An aspartate on the surface of the target, a CBS domain-containing protein from Gammaproteobacteria, meets four residues of the starting nanobody's CDR3 loop: two arginines, a glutamate and a valine. All structures and binding effects described here are computed, not measured. Residues are numbered sequentially along each chain rather than by an antibody scheme.

Target: MRNLQLFSTASVDHLLWSTKVQVAHMDSPALDIFTDFDVARPIVVDASTTAVGTGKIMEKTHAYMRLVIDKDDKFLGVVTMQELSHHNLLMTAKKLEHNIDEVLVTDVMVKREDLQAFDYDQIATAKVSDVVRILKENSLHHMLVIDHELHHIRGIIAASDLARKLSVPIEIHQRPSFSQIFNTAG

Starting nanobody: QVQLQESGGGLVQAGGSLRLSCAASGRTSSIQAIGWFRQAPGKEREFVAAIIWGGTAIKYVDSVKGRFTISRDNSKNTVYLEMNSLKPEDTAVYYCGALLNPLARPDREEVYNYWGQGTQVTVSS

Predicted starting complex, target first:
Amino acid sequence: MRNLQLFSTASVDHLLWSTKVQVAHMDSPALDIFTDFDVARPIVVDASTTAVGTGKIMEKTHAYMRLVIDKDDKFLGVVTMQELSHHNLLMTAKKLEHNIDEVLVTDVMVKREDLQAFDYDQIATAKVSDVVRILKENSLHHMLVIDHELHHIRGIIAASDLARKLSVPIEIHQRPSFSQIFNTAG
Amino acid sequence: QVQLQESGGGLVQAGGSLRLSCAASGRTSSIQAIGWFRQAPGKEREFVAAIIWGGTAIKYVDSVKGRFTISRDNSKNTVYLEMNSLKPEDTAVYYCGALLNPLARPDREEVYNYWGQGTQVTVSS
Repeated sequence: MRNLQLFSTASVDHLLWSTKVQVAHMDSPALDIFTDFDVARPIVVDASTTAVGTGKIMEKTHAYMRLVIDKDDKFLGVVTMQELSHHNLLMTAKKLEHNIDEVLVTDVMVKREDLQAFDYDQIATAKVSDVVRILKENSLHHMLVIDHELHHIRGIIAASDLARKLSVPIEIHQRPSFSQIFNTAG
Repeated sequence: QVQLQESGGGLVQAGGSLRLSCAASGRTSSIQAIGWFRQAPGKEREFVAAIIWGGTAIKYVDSVKGRFTISRDNSKNTVYLEMNSLKPEDTAVYYCGALLNPLARPDREEVYNYWGQGTQVTVSS
């Protein structure tokens, strides 16, 4: 048994910044820039949630997107602020003959069958440079990663995390918005 | 809001060529991709080609690979579909669409937010 002691912090004034440990290079494994949902839980919204309500929450939290799930945790699709725009909500409400406040997130989401993603096994053998090239070619800020073998959404690659991890400690890319950064700070 | 206007359709003999244009206006900075779709009489609208607005990625349906070329002129906010070696099977109304969500598949008509009015392409045998 050890007696733990407490020490004054008066003589220590530096925080250890994890970014030095997590620096990636273009030749680094692509998994170094990957947010694994096996480690970090995704931020989700329930299928019964209204689109207006989801938009308000995402604005307050500066969220880029939400993964839509049903009551059984089945993945249904994705919403971003694009699907939640006032224009899109009005058009959807008109089509459904509903008030805008009655439009559900499932009425506007990009459905699972209409999404694209990276394959986990490909990412596991790829380099950061391979991912960066595809993201640039497709003008992407985020991309889901699926595991075909286990049949689930395994994680996400976010532009803000990529920019931070690729910077030598003195360089930060500013391509992502502040709301995207806050959304990925989990 | 985004507005799209197609042009360049017409009647052409099999083996001939046409160039379609899709001029975009309005809030074009929100566009992720421009896609071309077509609908023949009695058939569902099908994907033809898409080009990423701010990138270099391009996708074609297999039946037009090697015959059709999609390209973009950023100075004119216009996407072109150059159709060569046309076949009677290519006869359809051609529509351009604007896709705004970067996570959506560009070959799915359901994800496109804005559409043009369409331009008729007729290929005589």

Each candidate makes one substitution in the baseline, the best nanobody so far, and is compared with it.

In CDR3, V111 rests against that aspartate, the target's D114. Is the V111→Q variant a weaker or stronger partner for the target?

Result: Much weaker, the prediction suggests. No reliable bound arrangement emerges. A longer, polar side chain may fit poorly where compact valine sits.

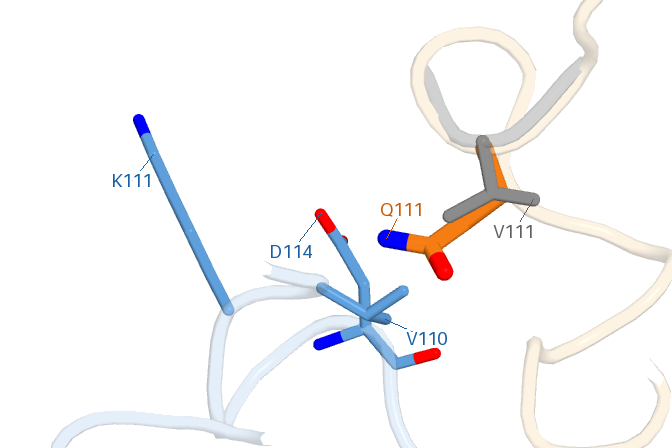
V111→Q, overlaid on the baseline's pose, with the old side chain gray, the new one orange and target residues V110, K111 and D114 blue. Each close-up shows one of several predicted models, with close polar atoms joined by dashes; some don't hold up in repeat predictions, and the text doesn't count them.

Nearby, the binder's R108 forms a salt bridge with target D114. Does R108→H tend to improve or spoil binding?

Result: It is predicted to spoil it badly. The binder's placement becomes uncertain. Histidine, shorter and mostly uncharged, probably cannot maintain the salt bridge.

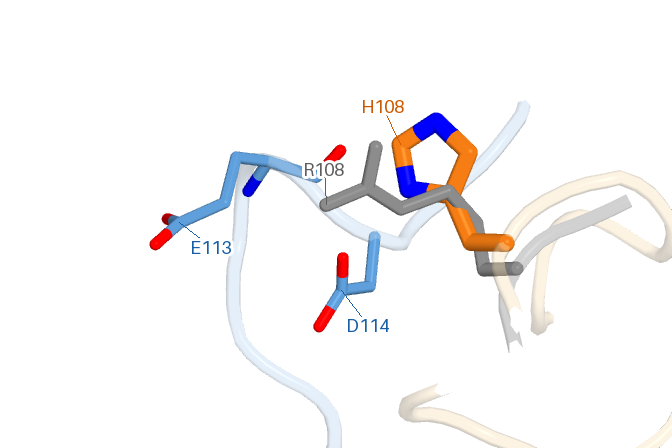
R108→H beside target E113 and D114.

In CDR2, A57 lies against target E137 and N138 and shares a backbone hydrogen bond with E137. With A57→N, is binding tightened or loosened?

Result: Loosened, by the look of the model. No convincing complex forms, perhaps because such close backbone pairing favors a small side chain.

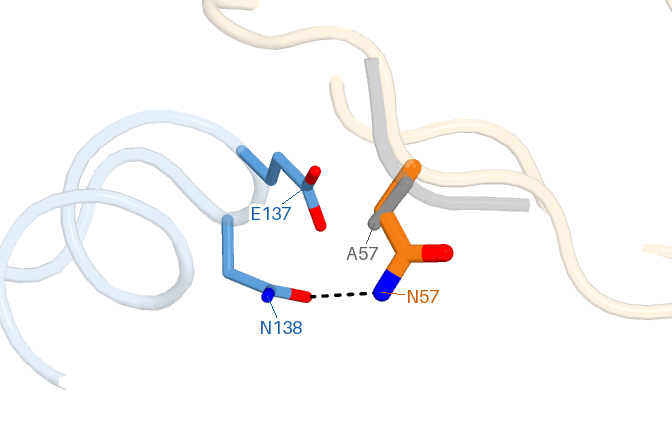
A57→N beside target E137 and N138.

I52, also in CDR2, leans on target N138. How would you characterise the impact of I52→Y on the bound state?

Result: The modelled bound state is greatly destabilised. The binder finds no settled position, so the broad aromatic ring may be a poor match for the space isoleucine fills.

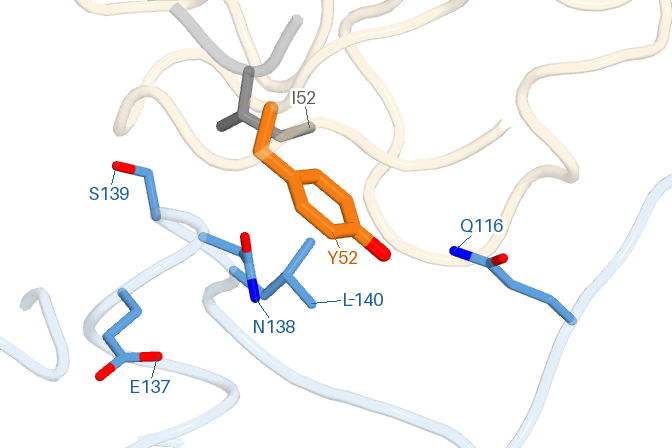
I52→Y with target Q116, E137, N138, S139 and L140.

In CDR1, Q32 hydrogen-bonds to the backbone of target N138. Does Q32→T make a weaker or stronger partner?

Result: A far weaker one is predicted. There is no dependable pose to inspect, but short, branched threonine may fail to reach this target loop.

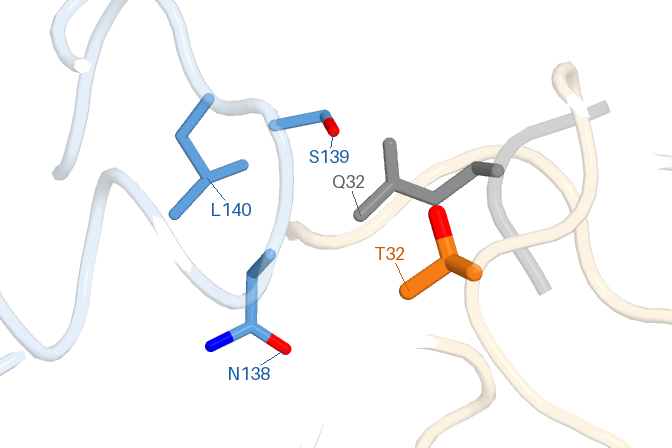
Q32→T with target N138, S139 and L140.

CDR3's L103 pairs its backbone with that of target Q116 and nestles against target H142 and M143. Would you expect L103→G to improve or spoil binding?

Result: It severely spoils predicted binding. The docking becomes unreliable. Glycine removes the hydrophobic side chain and makes the loop more flexible, and either could be costly.

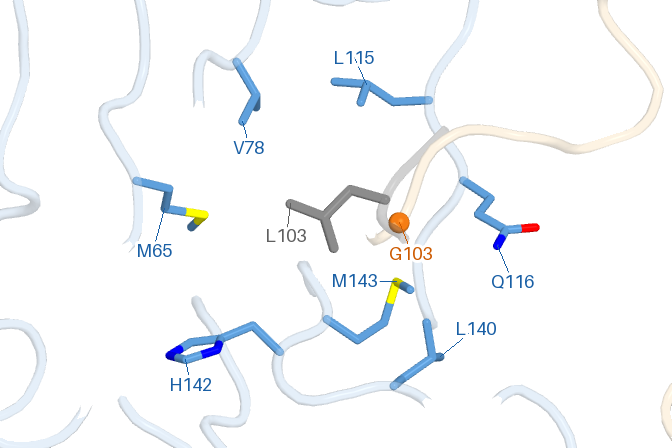
L103→G, overlaid on the baseline's pose, with target M65, V78, Q116, H142 and M143.

The binder's R105 lies along target D114, L115 and Q116, hydrogen-bonding to the backbones of target E113 and D114. Does R105→W tighten or loosen binding?

Result: It loosens it sharply in the calculation. No clear binding position remains. Rigid tryptophan probably cannot copy arginine's combination of a flexible stem and a tip rich in hydrogen-bond donors.

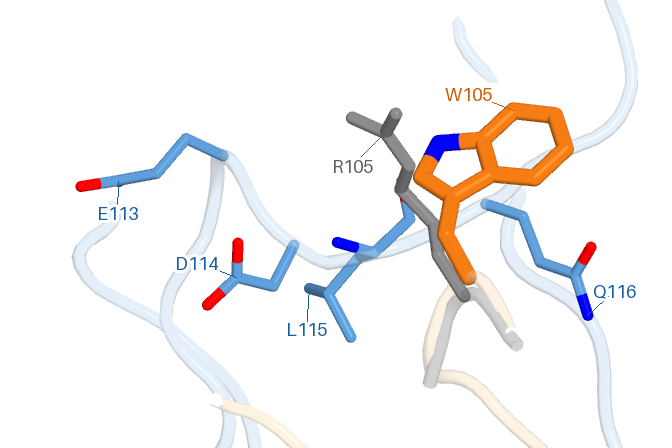
R105→W with target E113, D114, L115 and Q116.

The baseline is still the starting nanobody, its Q32 bonded to the backbone of target N138. What does Q32→H do to the bound state?

Result: The computed bound state is stabilised, and H32 joins the baseline. Histidine gives up the hydrogen bond and only grazes target N138, S139 and L140, so these contacts do not explain the gain.

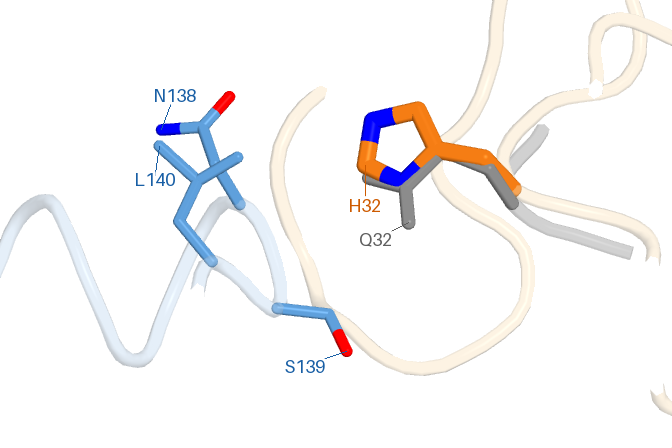
Q32→H with target N138, S139 and L140.

The binder's A57 contacts target E137 and N138, pairing backbones with the former. Is the A57→I variant a weaker or stronger partner?

Result: Much weaker, according to the model. It cannot be placed with confidence. Isoleucine branches next to the backbone and may crowd the pairing.

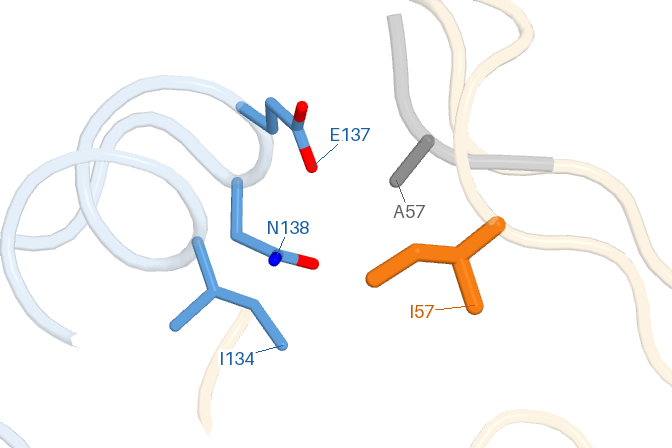
A57→I with target I134, E137 and N138.

The binder's I52 offers target N138 a nonpolar surface. Is I52→R likely to improve or spoil binding?

Result: It is expected to spoil it greatly. No trustworthy complex emerges. Arginine differs chemically from tyrosine, but both are larger than isoleucine and shaped differently, which suggests a problem of fit.

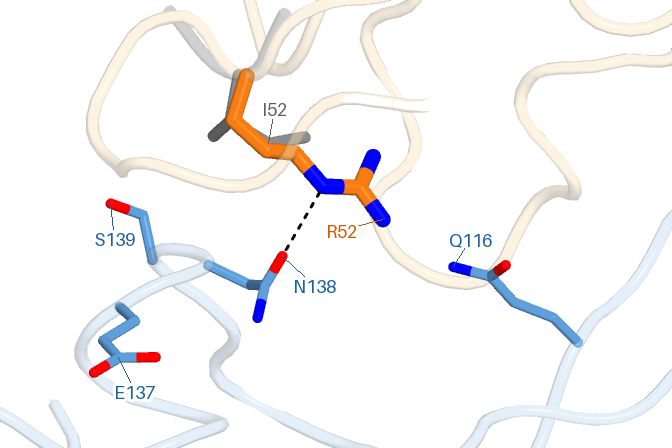
I52→R with target Q116, E137, N138 and S139.

In CDR3, N101 touches target E83 and V110 and hydrogen-bonds to E83. With N101→R, is binding tightened or loosened?

Result: Tightened in the prediction, so R101 is carried forward with H32. It rests on target V110, but the hydrogen bond goes, as does the contact between binder L103 and target M143. A positive charge near the target's acidic E83 may help, although no salt bridge appears.

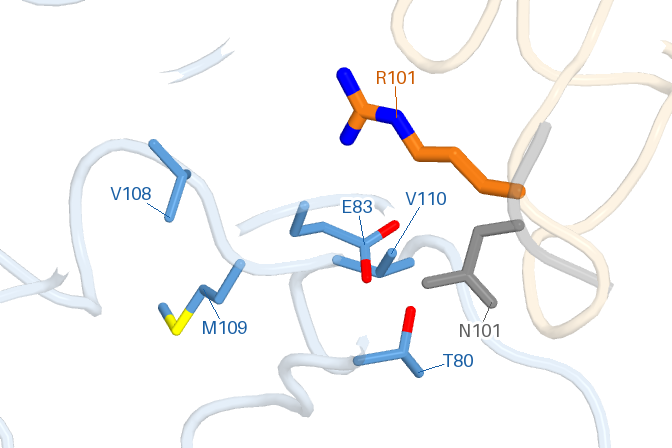
N101→R with target T80, E83, V108, M109 and V110.

CDR2's G55 only brushes target K136, E137 and S139. How does G55→A affect the bound state?

Result: The modelled bound state is strongly destabilised. Alanine makes the same faint contacts, and binder Y114 even gains a hydrogen bond to target H87, leaving the loss unexplained. The loop may need a backbone shape that glycine adopts more easily.

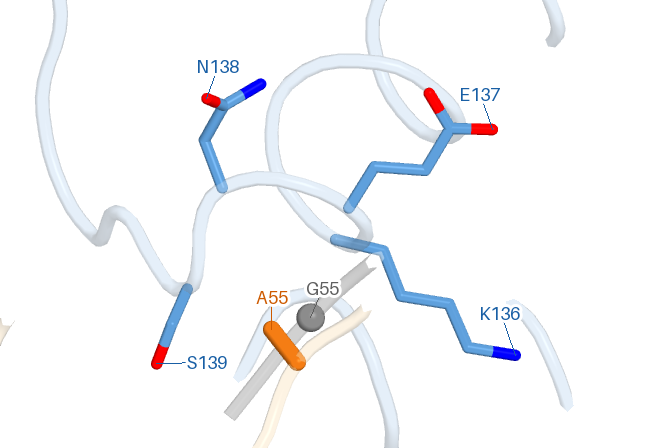
G55→A with target K136, E137, N138 and S139.

CDR3's P106 makes glancing contact with target Q116. Is the P106→S variant a weaker or stronger partner?

Result: Apparently neither, as computed, and the baseline keeps proline. Serine has no lasting target contact, while binder Y114 gains a hydrogen bond to target H87. Proline's light touch probably contributes little.

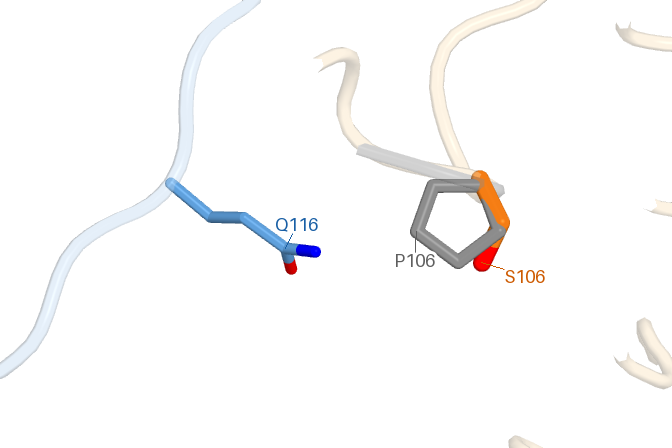
P106→S beside target Q116.

In the same loop, P102 just reaches target L140. Does P102→E tend to improve or spoil binding?

Result: It improves predicted binding, and E102 enters the baseline. Glutamate settles against target L140 and H141, hydrogen-bonding to the H141 side chain and the backbones of H141 and H142. The likely benefit is that its carboxylate accepts hydrogen bonds, which proline's ring cannot.

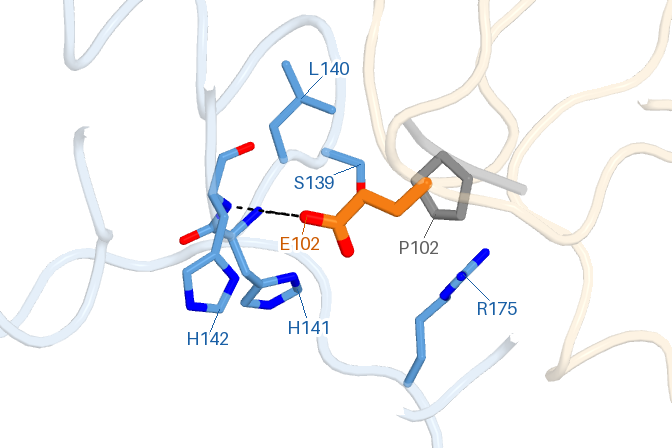
P102→E with target S139, L140, H141, H142 and R175.

The binder's A57 still pairs with the backbone of target E137 and touches N138. Does A57→L tighten or loosen binding?

Result: It loosens it greatly in the model. Leucine keeps those contacts, while the binder's framework residue Q1 loses its packing against target H87. The local contacts give no explanation, but three larger replacements faring worse suggest that small size matters.

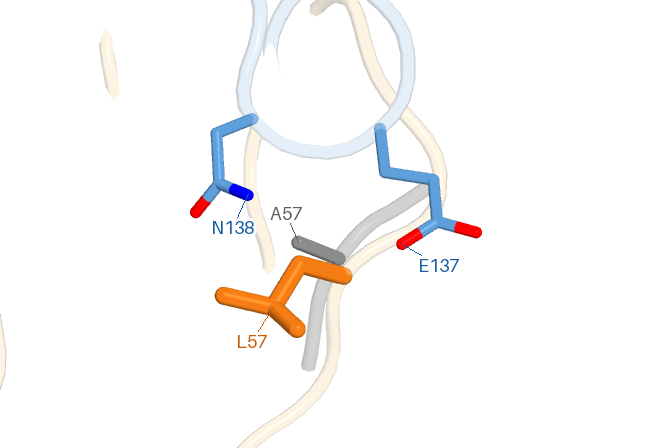
A57→L beside target E137 and N138.

The binder's I52 still sits against target N138. How would you describe the effect of I52→L on the bound state?

Result: The predicted bound state is heavily destabilised. Leucine also touches N138, but binder R101 loses its packing against target E83, and binder E102 its hydrogen bond to the backbone of target H142. Merely moving a side-chain branch may shift how the nanobody sits.

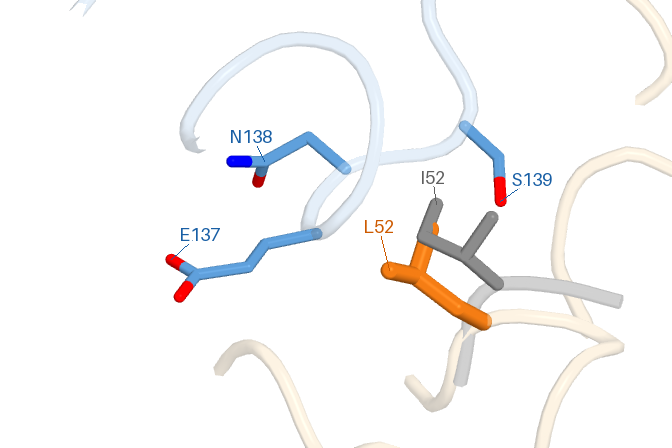
I52→L with target E137, N138 and S139.

The best design overall is Q32→H + N101→R + P102→E. It has a confidently modelled interface and is predicted to be a far better partner than the starting nanobody.

Final nanobody: QVQLQESGGGLVQAGGSLRLSCAASGRTSSIHAIGWFRQAPGKEREFVAAIIWGGTAIKYVDSVKGRFTISRDNSKNTVYLEMNSLKPEDTAVYYCGALLRELARPDREEVYNYWGQGTQVTVSS

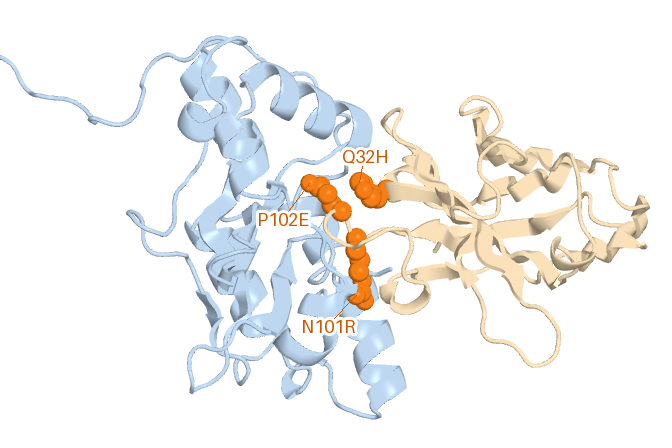
The whole final complex, with the target pale blue, the binder pale orange and the side chains that differ from the start as orange spheres.

The predictions favor an interface carried largely by CDR3. Around target D114, they prefer arginine at binder position 105 for hydrogen bonding and packing, arginine at 108 for a salt bridge, and compact valine at 111. The binder's hydrophobic L103 lies against target M65, V78 and H142 in the final complex. Glutamate at binder position 102 supplies hydrogen-bond acceptors for target H141 and H142, while a long, positive arginine at 101 lies against target E83 and V110.

Along the target loop from E137 to S139, shape appears to matter most. The favored binder residues are isoleucine at 52, glycine at 55, alanine at 57 and histidine at 32, which ends up against target S139 and R175. Binder position 106, with little contact, accepts proline or serine. The predictions argue against enlarging the binder's G55 or A57, reshaping I52 even to leucine, putting threonine at 32 or glutamine at 111, removing L103's side chain, or giving up R105 or R108.